The starting design was a 122-residue nanobody modelled against a DUF559 domain-containing protein from Hymenobacter, where it lay along a strand and the neighbouring helices. All structures and binding effects here are computed predictions, not experimental results.

Target: MFTANKNQYSKLDLKGRARRMRHEPTAAEDKLWQQLRGGQLGVKFRRQHSIDRYIVDFVCLSHKLIVELDGAGHAEPDQADYDRGRSALLEELGYCILRFSNEQALNQMDAVLAAIKTNL

Starting nanobody: QLQLVESGGGLVQPGGSLRLSCAASGFTINRSLMAWVRQPHGKGLEYIATISNRGKDSWYSDSVKGRFTISRDNAKNTLYLQMNSLKPEDTAMYYCAKTTYFFGGGGGVDYKGQGTQVTVSS

The predicted pose of the binder on its target:
Amino acid sequence: MFTANKNQYSKLDLKGRARRMRHEPTAAEDKLWQQLRGGQLGVKFRRQHSIDRYIVDFVCLSHKLIVELDGAGHAEPDQADYDRGRSALLEELGYCILRFSNEQALNQMDAVLAAIKTNL
Amino acid sequence: QLQLVESGGGLVQPGGSLRLSCAASGFTINRSLMAWVRQPHGKGLEYIATISNRGKDSWYSDSVKGRFTISRDNAKNTLYLQMNSLKPEDTAMYYCAKTTYFFGGGGGVDYKGQGTQVTVSS
Repeated sequence: MFTANKNQYSKLDLKGRARRMRHEPTAAEDKLWQQLRGGQLGVKFRRQHSIDRYIVDFVCLSHKLIVELDGAGHAEPDQADYDRGRSALLEELGYCILRFSNEQALNQMDAVLAAIKTNL
Repeated sequence: QLQLVESGGGLVQPGGSLRLSCAASGFTINRSLMAWVRQPHGKGLEYIATISNRGKDSWYSDSVKGRFTISRDNAKNTLYLQMNSLKPEDTAMYYCAKTTYFFGGGGGVDYKGQGTQVTVSS
């Protein structure tokens, strides 16, 4: 299907960027950041970092690893297409994308950190 | 453009073994988490195994842990699933998948092939 409306694509992207720029960290995001910041895993992570036209939750630039926490809500067809395009672009730039649920970050942090380490 | 082609399925008796293969084309798998998922007839997709981009670590669902082994050969752009001690409950269509979720779940998979049928019957 051809997306004929650039404004529709831009709106989804702008909505995502605007929401992230003004977003208060969830407890899960803050908990994960406390484990990633300061080089605690032996590499530097940045949060809310821009790569091309997208903002990612966390990234290690030296190892090209993106880590993201899924918010609630997804499954709309337009959102799925947007997410596939976003992932494809980031992967074309050489990044590996690793996602976890908020529940995993809150209740299974050791497993989350182990998975992050093995994907560096 | 992107394709994942599964093979190696078939009919096997309980307790038997099968090895599934998945050839990827249109992208290289070496920067992706890869997974095997399965769909029993009339049921939803179940994540059964994932493997990290370099193959250093793997996750297995409780239903297959200890019996199945996921592996990858990045030079051949191929994913494998060794299935041992097969049970009738393992009967399903098996799909190779590109994913971003190491522990399974998180909605759908990014890409999957058409699948290969595994039938375990006495």

Numbering is sequential along each chain, with no antibody scheme applied. Binder Thr100 paired backbone to backbone with target Arg99, and binder Tyr101 hydrogen-bonded to target Asp70. Binder Phe102 and Phe103 rested on the target helix bearing Ala115, while binder Lys98 formed a salt bridge with target Glu91. Each mutant was made from, and compared with, the best design so far, the incumbent.

## Mutant 1: Phe103→Leu

Phe103→Leu was computed to be favorable and was carried forward. Leucine kept the ring's contacts with target Phe100, Ala111 and Ala115. Binder Phe102 gained target Thr118, while binder Leu33 eased off target Leu98. The smaller side chain may have fitted this nonpolar patch more comfortably.

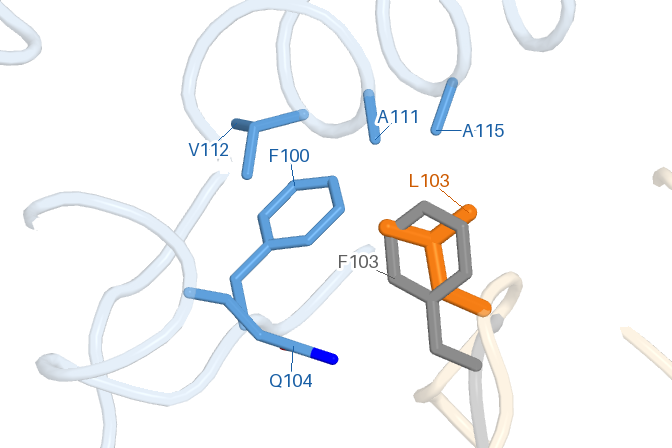
Phe103→Leu, with the old side chain gray, the new one orange, and target residues including Phe100, Ala111 and Ala115 blue. Only one of the repeated predictions is pictured each time, with dashes for its possible hydrogen bonds; a bond that most other predictions lack is treated as absent in the text.

## Mutant 2: Phe102→Val

Predicted affinity decreased with Phe102→Val. Valine traded contacts with target Ala115 and Thr118 for target Phe100 and a backbone hydrogen bond to Arg99. The pose shifted and, despite gains elsewhere, binder Leu103 left its nonpolar patch, which probably accounted for the decline.

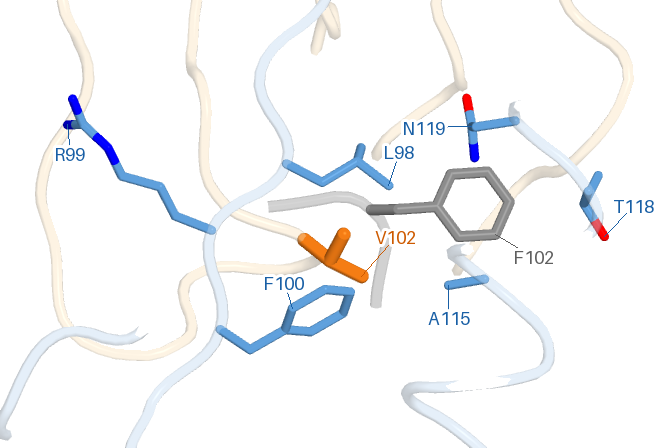
Phe102→Val beside target Arg99, Phe100, Ala115 and Thr118.

## Mutant 3: Leu103→Trp

The modelled interface deteriorated sharply with Leu103→Trp. Leucine had nestled against target Phe100, Ala111 and Ala115, whereas the mutant could not be placed reliably. The indole was probably too bulky for that space.

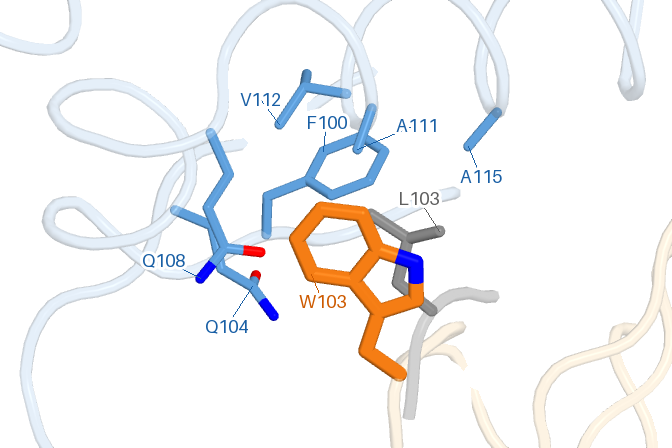
Leu103→Trp with target Phe100, Ala111, Val112 and Ala115.

## Mutant 4: Leu33→Thr

Leu33→Thr left predicted affinity essentially unchanged, and the incumbent stayed. Leucine had only grazed target Cys96, Ile97, Leu98 and Asn119, and threonine still brushed Ile97 and Leu98. Such light contact apparently mattered little, as did binder Phe102's loss of target Thr118.

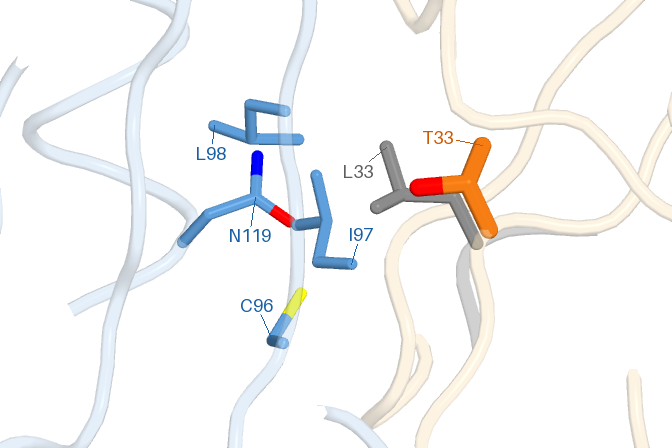
Leu33→Thr near target Cys96, Ile97 and Leu98.

## Mutant 5: Phe102→Asn

Phe102→Asn was computed to be strongly unfavorable. The phenyl ring had covered target Ala115 and Thr118, and without it no convincing binding mode emerged. Together with the valine result, this suggested a need for a large nonpolar side chain.

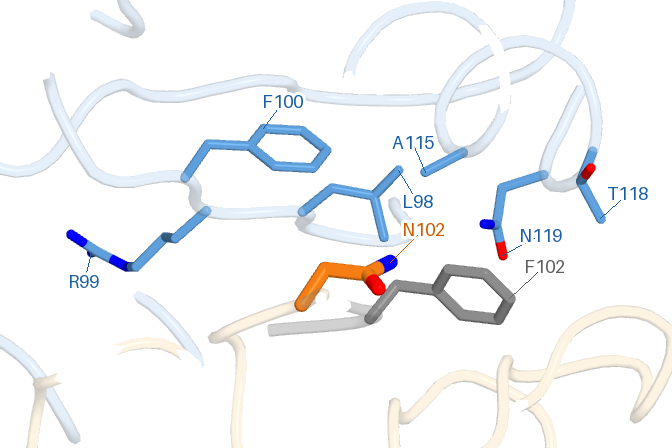
Phe102→Asn alongside target Phe100, Ala115 and Thr118.

## Mutant 6: Tyr101→Asn

With Tyr101→Asn, predicted affinity decreased steeply. Tyrosine had hydrogen-bonded to target Asp70 while lying against Arg99, but the mutant's placement was uncertain. Asparagine was probably too short to do both jobs.

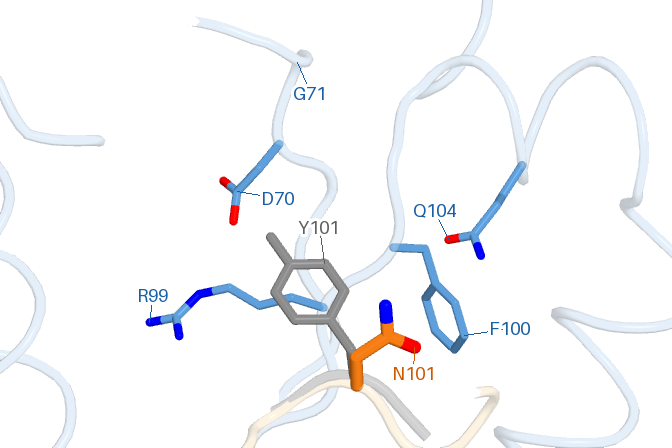
Tyr101→Asn with target Asp70, Arg99 and Phe100.

## Mutant 7: Tyr101→His

Tyr101→His made the modelled interface deteriorate severely. Histidine preserved the hydrogen bond to target Asp70 and the contact with Arg99, so local contacts did not explain the result. The cost may have arisen further away: binder Trp59 and Phe102 found new contacts, but Phe102 lost target Thr118 and binder Leu103 lost target Phe100 and Ala111.

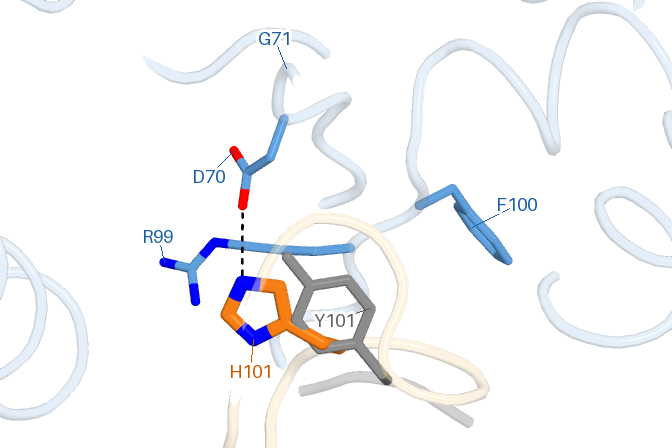
Tyr101→His beside target Asp70 and Arg99.

## Mutant 8: Tyr101→Asp

The substitution Tyr101→Asp was computed to be unfavorable. Aspartate lost the hydrogen bond to target Asp70 and only skimmed Arg99, although binder Leu33 regained target Leu98. Attraction to the arginine might explain why it fared less badly than asparagine or histidine, but no salt bridge appeared.

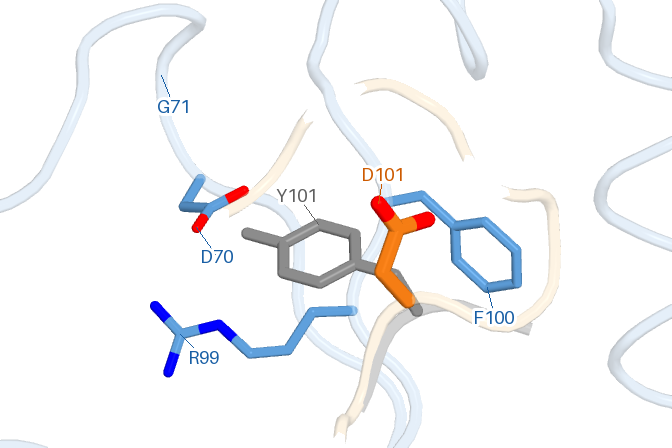
Tyr101→Asp near target Asp70, Gly71 and Arg99.

## Mutant 9: Gly107→Leu

A large decrease in predicted affinity followed Gly107→Leu. The glycine had no lasting contact with the target, yet replacing it left the nanobody without a dependable docking position. The loop may have needed glycine's small size or backbone freedom.

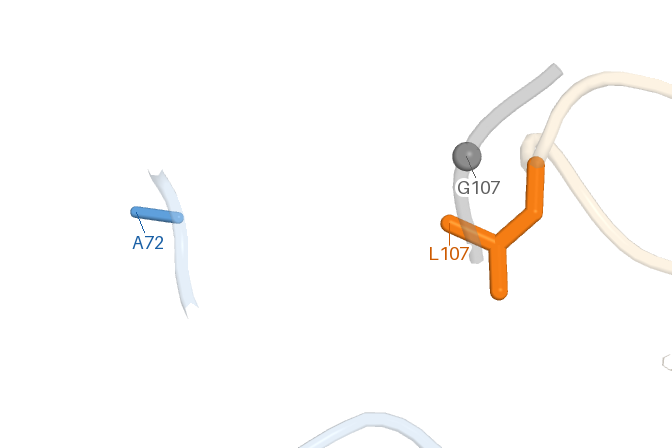
Gly107→Leu with target Ala72.

## Mutant 10: Lys98→Arg

Lys98→Arg was computed to be highly unfavorable. Lysine had formed the salt bridge with target Glu91, and arginine gave no well-defined complex despite keeping the charge. Its longer, broader side chain perhaps could not be accommodated.

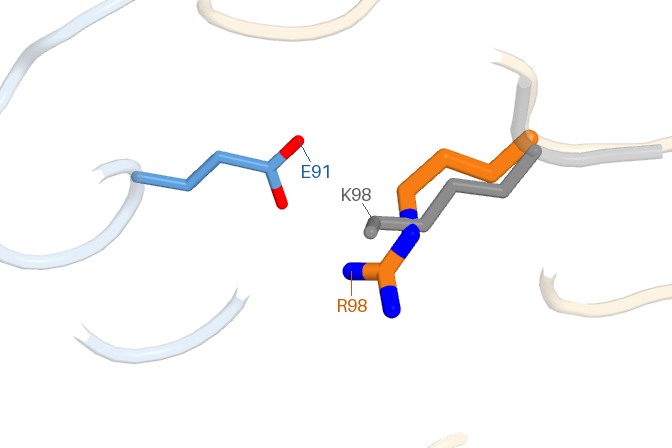
Lys98→Arg beside target Glu91.

## Mutant 11: Gly106→Ile

The modelled interface held about level with Gly106→Ile, which was not kept. Glycine had made no persistent target contact, and isoleucine merely brushed target Ser101 and Gln104. There seemed to be room for a side chain but little for it to grip.

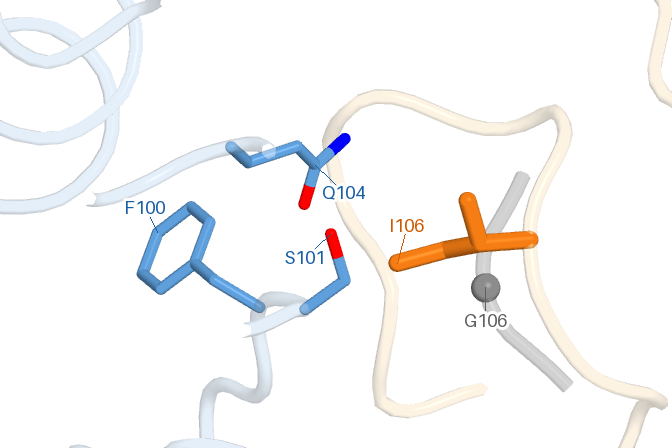
Gly106→Ile near target Phe100, Ser101 and Gln104.

## Mutant 12: Leu103→Val

Predicted affinity decreased greatly with Leu103→Val. Leucine's seat on target Phe100, Ala111 and Ala115 gave way to an unresolved pose. Valine probably lacked the reach, which, given the tryptophan result, implied a narrow size window.

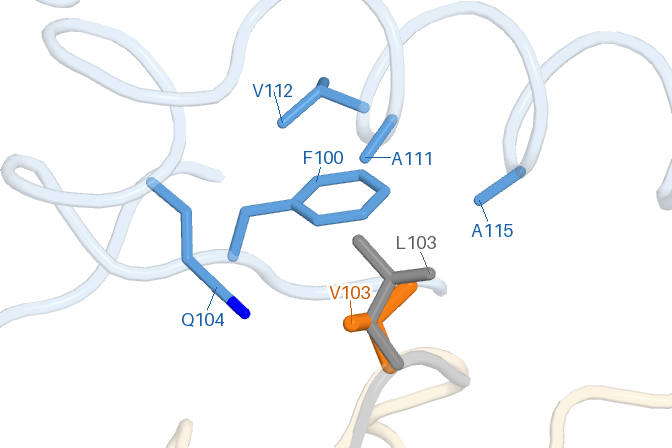
Leu103→Val with target Phe100, Ala111 and Ala115.

## Mutant 13: Asp57→Val

With Asp57→Val the modelled interface improved, and this mutant became the incumbent. Both side chains leaned on target Thr118, but valine plausibly suited the threonine's methyl group better and avoided partly burying a charge. Meanwhile, binder Leu33 regained target Leu98, and binder Phe102 let go of target Thr118.

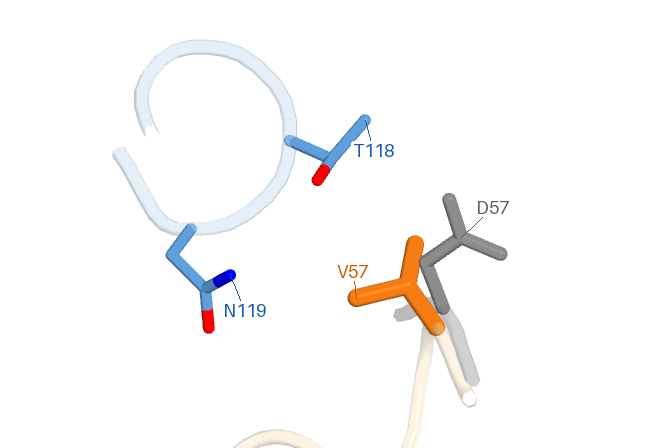
Asp57→Val beside target Thr118 and Asn119.

## Mutant 14: Thr100→Val

Thr100→Val was computed to be roughly neutral and was not adopted. Similarly shaped, valine retained the contacts with target Ile97 and Arg99, including the backbone pairing. The hydroxyl's hydrogen bond to Arg99 disappeared, as did that from binder Arg54 to the backbone of target Leu120, at little apparent cost.

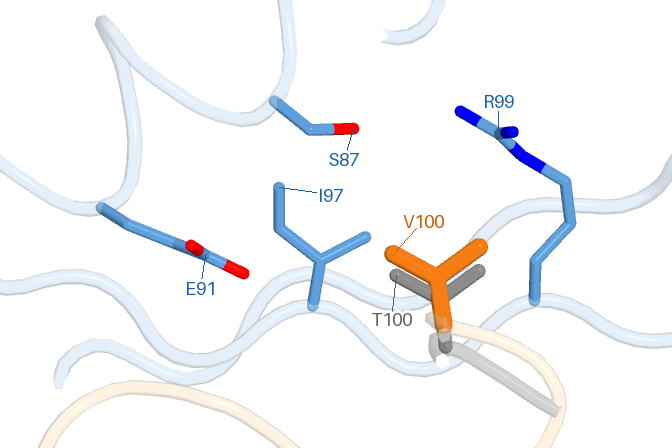
Thr100→Val among target Ser87, Glu91, Ile97 and Arg99.

## Mutant 15: Gly104→Phe

The modelled interface deteriorated drastically with Gly104→Phe. The glycine backbone had hydrogen-bonded to target Gln104, while the mutant yielded no trustworthy arrangement. A bulky residue may have distorted the loop next to binder Leu103.

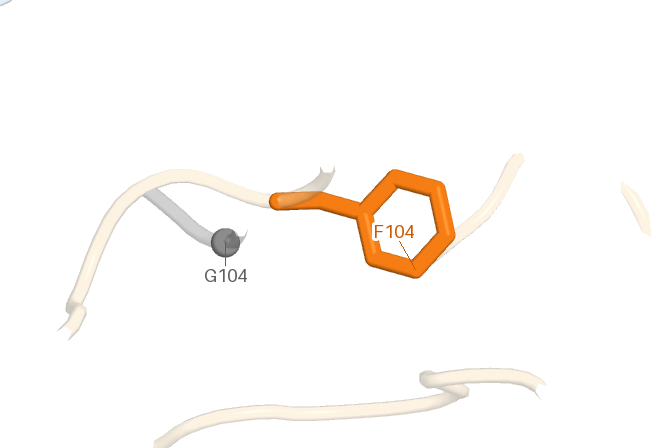
Gly104→Phe, with no target residue close enough to draw.

## Mutant 16: Asp110→Glu

Asp110→Glu increased predicted affinity and was carried forward. Aspartate had simply sat near the like-charged target Glu91. Glutamate remained near it, but also lay against target Arg84, bonded to that residue through its own backbone, and hydrogen-bonded to target Ser87. The extra methylene probably brought this helix within reach.

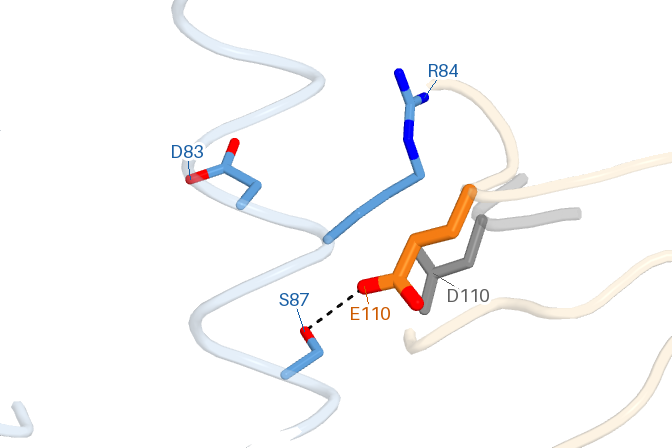
Asp110→Glu alongside target Asp83, Arg84 and Ser87.

## Mutant 17: Gly104→Pro

Gly104→Pro was computed to be very unfavorable. The backbone hydrogen bond to target Gln104 survived and binder Arg31 gained target Gly94, but binder Leu33 and Leu103 lost target Leu98 and Val112, respectively. These modest changes hardly explained so large a drop. As with phenylalanine, the loop may have missed glycine's flexibility.

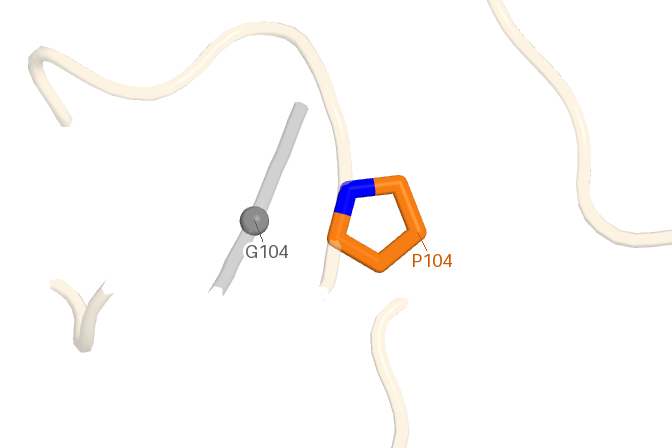
Gly104→Pro, with no target residue near enough to be shown.

## Mutant 18: Thr100→Val

When Thr100→Val was repeated on the incumbent carrying Glu110, predicted affinity decreased, so threonine stayed. Valine again touched target Ile97 and Arg99 and kept the backbone pairing while giving up the side-chain hydrogen bond. This time binder Tyr101 also lost target Phe100, suggesting that the hydroxyl's value depended on its surroundings.

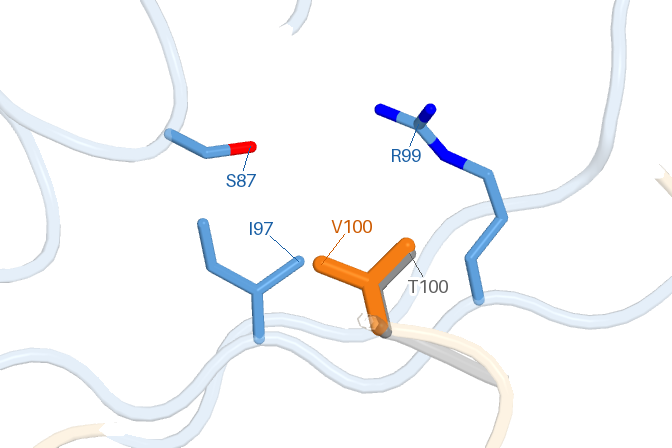
Thr100→Val with target Ser87, Ile97 and Arg99.

## What the predictions favored

The best design was mutant 16, which combined Phe103→Leu, Asp57→Val and Asp110→Glu. Its modelled interface was greatly improved over the start, though it was predicted with only moderate confidence.

Final nanobody: QLQLVESGGGLVQPGGSLRLSCAASGFTINRSLMAWVRQPHGKGLEYIATISNRGKVSWYSDSVKGRFTISRDNAKNTLYLQMNSLKPEDTAMYYCAKTTYFLGGGGGVEYKGQGTQVTVSS

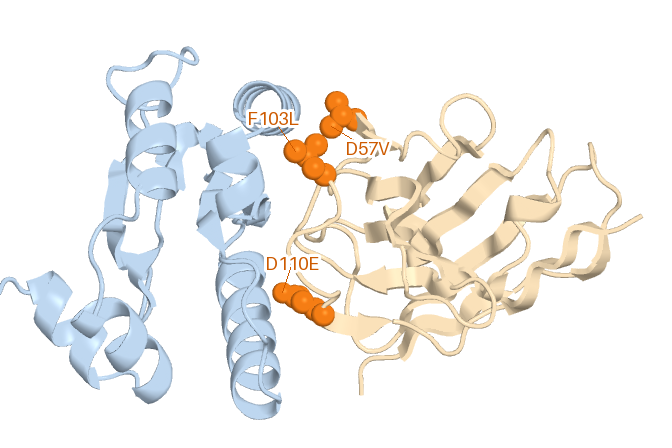
The final complex, with the target pale blue, the binder pale orange and the side chains that differ from the start as orange spheres.

The predictions favored a binder anchored by positions 100 to 103. That meant threonine at 100 to hydrogen-bond with target Arg99, tyrosine at 101 to span target Asp70 and Arg99, and phenylalanine at 102 over target Ala115. Leucine at 103 best suited the patch formed by target Phe100, Ala111, Val112 and Ala115. Around this core, the preferred binder residues were lysine at 98 for target Glu91, nonpolar valine at 57 for target Thr118, and glutamate at 110 for target Arg84 and Ser87.

The models argued against smaller side chains at binder positions 101 and 102, tryptophan or valine at 103, and arginine at 98. Binder positions 33 and 106 tolerated the substitutions tried without benefit, whereas 104 and 107 were best left as glycine, probably to preserve the shape of the binding loop.